Interviewer: The target is a glyoxalase from Streptomyces.

Target sequence: MTARVRGIDHIGLTVPDLEAATRFLVEALGAEVLYDTLPAGQGPVGGPETEQRLGVPPGTRQLAIRMLALPDGPGLELFAYDPPGRTPALPSDLGWQHLALYVDDLDAARDQAVEAGALPLAPPHPLPGPEAGPANRFAYLRTPWGSTLELVTYPDPQPYERETARRRWRPARD

Starting binder: SEAEARLAEIEADPGLMDEGFDLMRKLFRYLKAHEGTPEADSPETREARRLFDRAIAWLLRVLEERQ

The two are predicted to dock like this:
Amino acid sequence: MTARVRGIDHIGLTVPDLEAATRFLVEALGAEVLYDTLPAGQGPVGGPETEQRLGVPPGTRQLAIRMLALPDGPGLELFAYDPPGRTPALPSDLGWQHLALYVDDLDAARDQAVEAGALPLAPPHPLPGPEAGPANRFAYLRTPWGSTLELVTYPDPQPYERETARRRWRPARD
Amino acid sequence: SEAEARLAEIEADPGLMDEGFDLMRKLFRYLKAHEGTPEADSPETREARRLFDRAIAWLLRVLEERQ
Repeated sequence: MTARVRGIDHIGLTVPDLEAATRFLVEALGAEVLYDTLPAGQGPVGGPETEQRLGVPPGTRQLAIRMLALPDGPGLELFAYDPPGRTPALPSDLGWQHLALYVDDLDAARDQAVEAGALPLAPPHPLPGPEAGPANRFAYLRTPWGSTLELVTYPDPQPYERETARRRWRPARD
Repeated sequence: SEAEARLAEIEADPGLMDEGFDLMRKLFRYLKAHEGTPEADSPETREARRLFDRAIAWLLRVLEERQ
């Protein structure tokens, strides 16, 4: 038995419209709905104890909570609140800056995400420095509600690998 | 062009943001359909690229302004 963390089980996302965000994540990323923890219509859930536990402003209520799964994981846990939160923080604000998603075909994945409604911030760019390789690339996108996503691929060996035996996570091969 | 006129109409009204996303996707589909063809460098395709970039810039500004 140990107290060690094993990995990321899921990432929580607050979205302005649960169904629109679900459609985007399914279409752009191949996510699948697993279940609703709080189905729409069974809430809202709130009150002073809830407000304290979650660290939300007084009067804030949870409207719906939905678990999605990415093809190889981890989970994406969507939340809708009333009142809805402000637009997402800029990348330069303190906090979790972006979600990076590994893809095998960056151009195809980026095209799919844009078709689903993502906003491309710049063309795909080579990964830099310790991550560099001929086909190692990334691209940043904004979701339709303003959150930052990264699509990334690194099929080539990375320079950091010469300095350590530890490796970045990769999806299992099909 | 009809696309430029529609984009100008959308830009004038933040309530038309969904229409902005729809136009952005239509322009994207057009650009992808002509990628790798002789028409990729046509005046029509260059205009579509320009309008696509303009739509993206506008949508990003609208999202930022809602903070």

Designer: Every structure and every effect on binding here is computed, not measured.

Interviewer: The first round pairs F21Y with L60Y. The binder's F21 rests on the target's L119, and its L60 on L119, L121 and R142. Would it bind better or worse?

Designer: Far worse, apparently, with no reliable predicted pose. Both substitutions bring hydroxyls to a greasy patch, and L60Y adds bulk, but neither can be blamed individually.

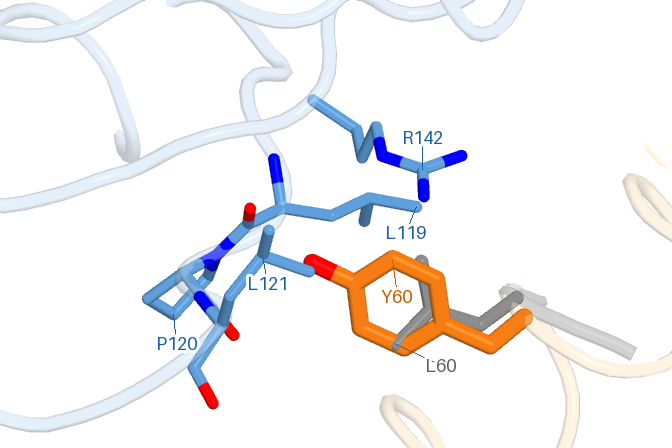
L60Y laid onto the parent's pose near L119, L121 and R142, with the old side chain gray, the new one orange and target residues blue. Dashes in these pictures mark polar contacts in a single prediction; the text follows the consensus of the predictions, so the two can differ.

Interviewer: The binder's R29 forms a salt bridge with the target's E115. Is R29H expected to increase affinity?

Designer: No, a large decrease is expected, and the binder's placement becomes uncertain. Histidine is shorter and mostly uncharged, so it probably cannot maintain the bridge.

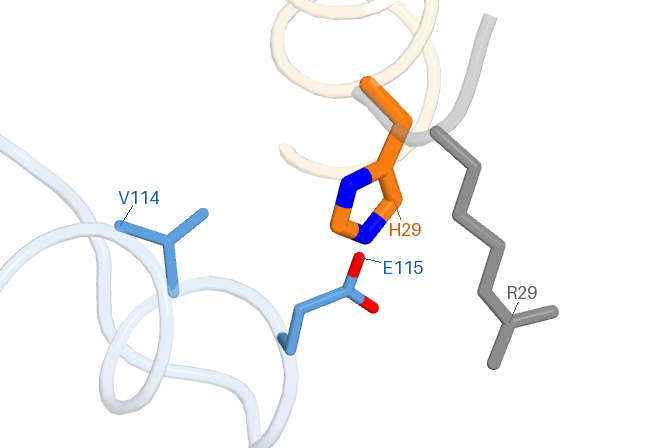
R29H beside the target's V114 and E115.

Interviewer: Say we engineer in M24W, replacing a methionine that lies against the target's L119. Gain, loss or no real change?

Designer: A large predicted loss, with no convincing complex. A flexible methionine can mold itself around L119, where a rigid indole may not fit.

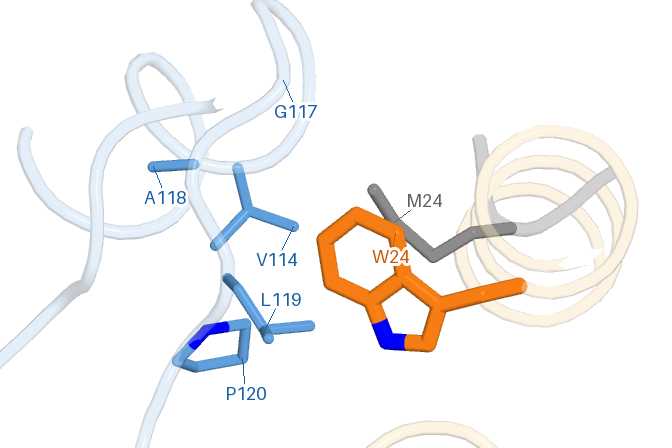
M24W near the target's V114, G117, L119 and P120.

Interviewer: The binder's L59 also touches the target's L119. Does the L59F variant bind more tightly than the parent sequence?

Designer: No, much less tightly by prediction, and it finds no dependable pose. The ring likely overcrowds the space around L119.

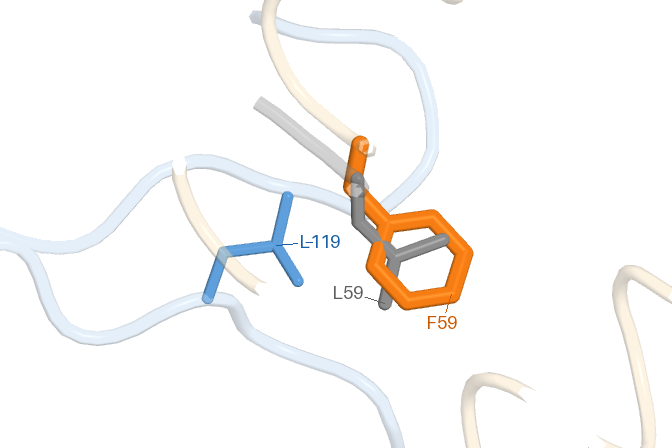
L59F next to the target's L119.

Interviewer: Take K32M with L59A. K32 makes a salt bridge to the target's D111, and L59 meets L119. If built, would this variant beat the parent sequence?

Designer: Probably not; it is predicted to fall far short, with no clear docking position. Methionine cannot pair with aspartate's charge, and alanine offers less surface, but this round cannot separate the two effects.

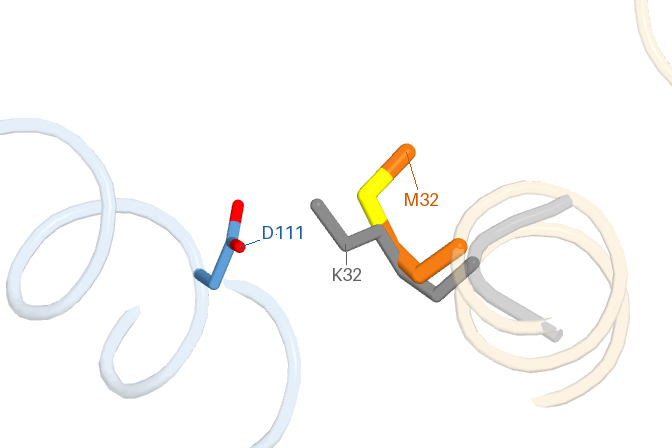
K32M laid onto the parent's pose by the target's D111.

Interviewer: Would binding be better or worse after F21E, which removes the ring touching the target's L119?

Designer: Much worse in the model, which cannot place the binder reliably. Burying a carboxylate against this nonpolar surface is probably costly.

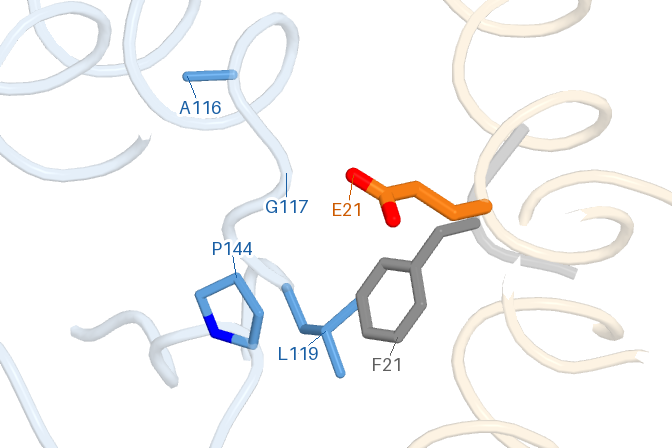
F21E laid onto the parent's pose near the target's G117, L119 and P144.

Interviewer: The binder's I56 sits against the target's L119 and P120. Should we expect higher affinity from I56F?

Designer: No, a steep drop is expected, and no trustworthy pose emerges. Phenylalanine may be too big to let this helix settle against the target's loop.

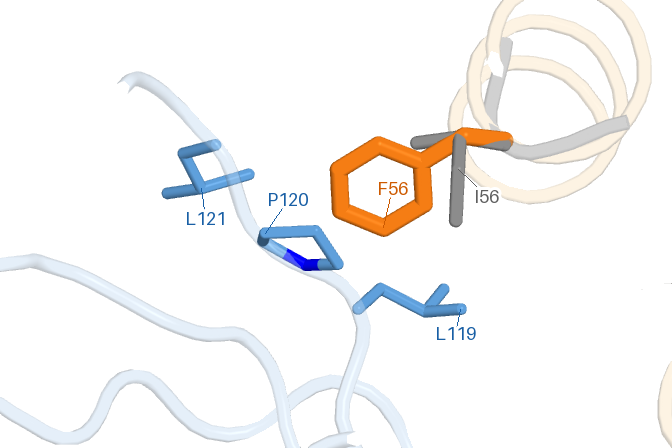
I56F laid onto the parent's pose beside the target's L119, P120 and L121.

Interviewer: Say we combine R25H and F52P. R25 leans on the target's E115, and F52 on P120. Gain, loss or no change?

Designer: A heavy predicted loss, leaving the complex ill defined. Proline removes an aromatic contact and may distort the third helix, while histidine lacks arginine's reach and dependable charge. Either could be responsible.

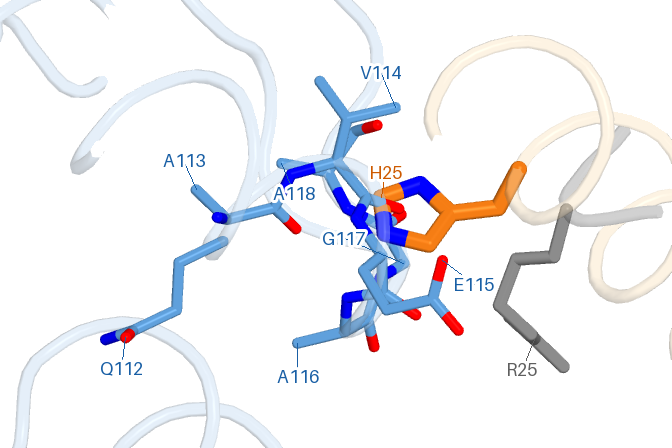
R25H laid onto the parent's pose near the target's E115, A116 and G117.

Interviewer: Now I56V with R66Q. I56 contacts the target's L119 and P120, while R66 only grazes T87. Does this variant bind more tightly?

Designer: Yes, more tightly by prediction, so it becomes the parent sequence. V56 touches L119 but loses P120, and Q66 still just brushes T87. A smaller side chain at 56 may ease the fit, consistent with the phenylalanine result, though R66Q could contribute too.

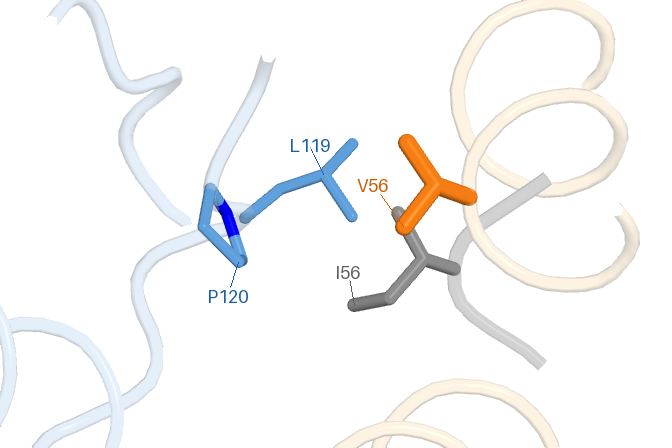
I56V against the target's L119 and P120.

Interviewer: Consider E64Q with Q67F. E64 touches the target's L90, and the terminal Q67 lies against T87, with a backbone hydrogen bond. Would this variant beat the parent sequence?

Designer: Probably not; they are predicted to be about even, so the parent stays. Q64 still meets L90, F67 has no steady partner, and the binder's L63 picks up G146. These edge positions may be tolerant, or the changes may offset each other.

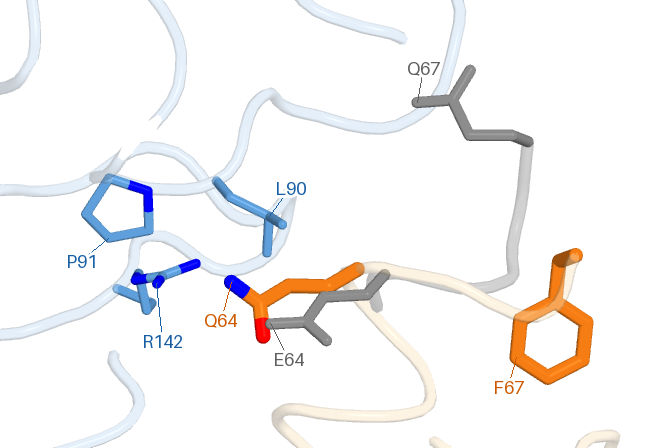
Q67F and E64Q near the target's L90, P91 and R142, with the parent laid onto the new pose.

Interviewer: The binder's L63 nestles against the target's W145 and has a backbone hydrogen bond with T87. Better or worse after L63N?

Designer: Far worse, the prediction says. N63 makes only glancing contact with T87, L119, P144, W145 and G146. A polar amide is probably a poor substitute for leucine against tryptophan.

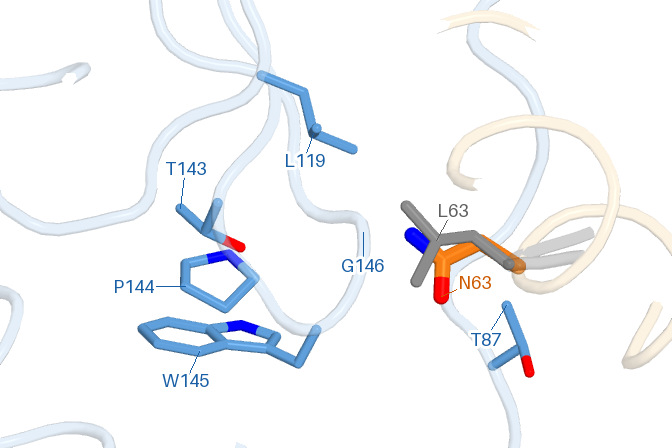
L63N among the target's T87, L119, P144, W145 and G146.

Interviewer: Is R29N expected to raise affinity, given the arginine's salt bridge to the target's E115?

Designer: No, a sharp fall is expected, without a credible pose. Like histidine, asparagine lacks arginine's length and reliable charge, which suggests those matter here.

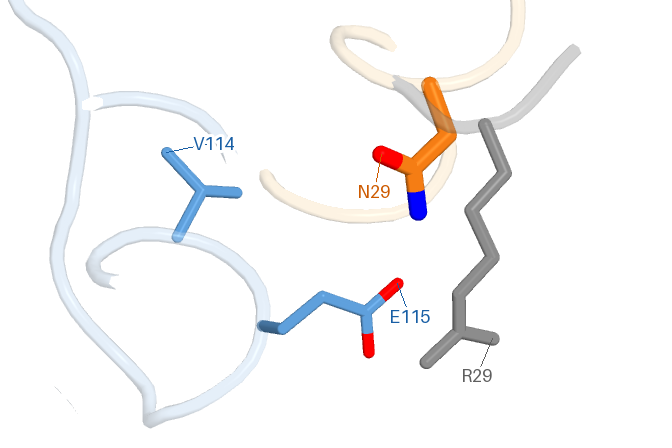
R29N beside the target's V114 and E115.

Interviewer: Say we introduce F21I, where the ring still rests on the target's L119. Gain, loss or no real change?

Designer: A predicted gain, and it is carried forward. I21 contacts G117 and P144 instead. The binder's R25 also gains a hydrogen bond to the backbone of E115 and contacts with A116 and G117. A compact hydrophobe may let the second helix sit closer, without the polarity of tyrosine or glutamate.

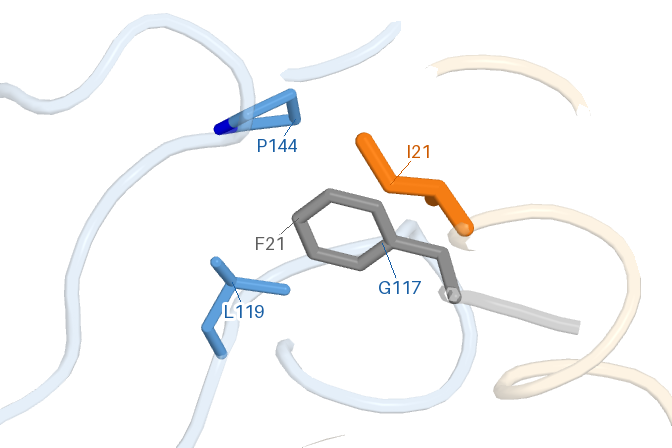
F21I near the target's G117, L119 and P144.

Interviewer: With I21 against the target's G117 and P144, does I21T bind more tightly than this parent sequence?

Designer: No, far less tightly in the model, and the pose becomes unreliable. Threonine is branched like isoleucine but smaller and polar, so the site seems to need nonpolar surface.

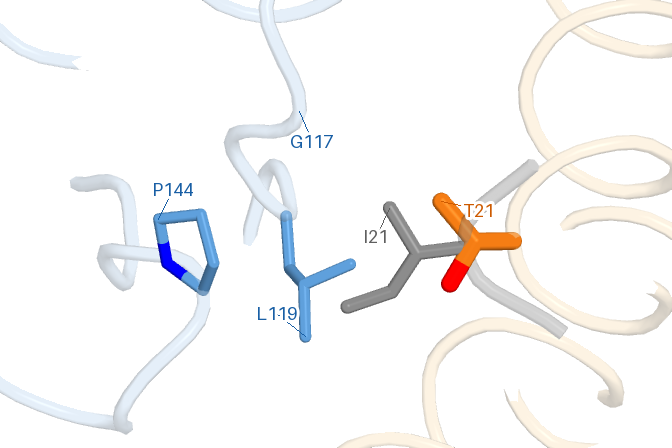
I21T near the target's G117, L119 and P144.

Interviewer: What about L59A alone, shortening the leucine that touches the target's L119? Would it beat the parent sequence?

Designer: Most likely yes: predicted binding improves, and it becomes the parent. A59 still touches L119, and the binder's Q67 gains contact with A89. Less bulk may allow a closer approach, consistent with L59F. That casts suspicion on K32M in the earlier pair, although the parent has since changed.

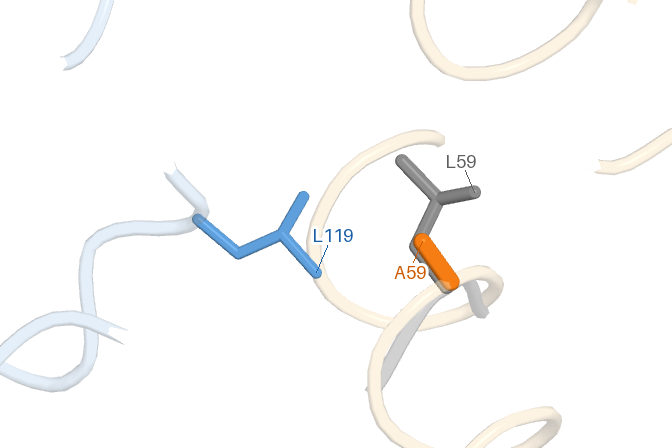
L59A next to the target's L119.

Interviewer: The binder's F28 covers the target's D111, V114 and E115. Better or worse after F28G?

Designer: Much worse, apparently, with no dependable predicted complex. Glycine removes the ring's whole contact surface and probably weakens the helix too.

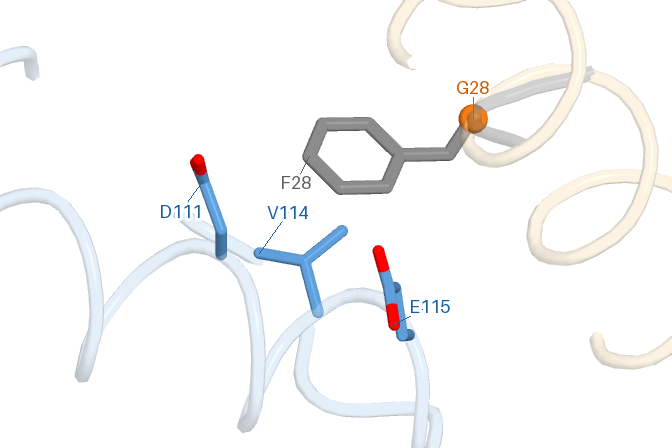
F28G laid onto the parent's pose by the target's D111, V114 and E115.

Interviewer: Which design comes out best overall?

Designer: The one carrying F21I, I56V, L59A and R66Q. It is predicted to bind far better than the starting design, and its interface is modelled with confidence.

Final binder: SEAEARLAEIEADPGLMDEGIDLMRKLFRYLKAHEGTPEADSPETREARRLFDRAVAWALRVLEEQQ

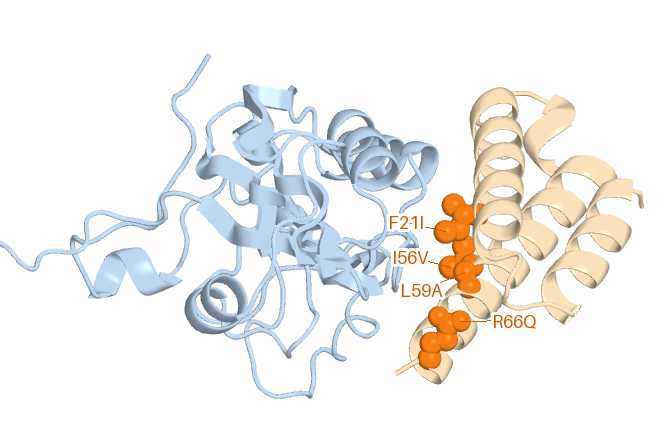
The final complex, with the target pale blue, the binder pale orange and side chains that differ from the start as orange spheres.

Interviewer: So what does this target want from a binder?

Designer: The predictions favor modestly sized nonpolar side chains along the target's G117 to L121 loop. In the final model, the binder's I21 meets G117 and P144, while M24, A59 and L60 surround L119. F52 and V56 cover P120, and L63 rests on W145.

Against the target's neighboring helix, they favor an aromatic F28 over V114, a positive K32 paired with D111, and a long R25 reaching the target's E27 and the backbone of E115. Evidence for these two charges is limited, since K32 and R25 change only in paired substitutions. Arginine is also favored at 29, although its bridge is absent from the final contacts, leaving its role there unexplained.

The predictions disfavor bulky rings at the binder's positions 24, 56 and 59, polar side chains at 21 and 63, and glycine at 28. Proline at 52 is suspect, but never appears alone.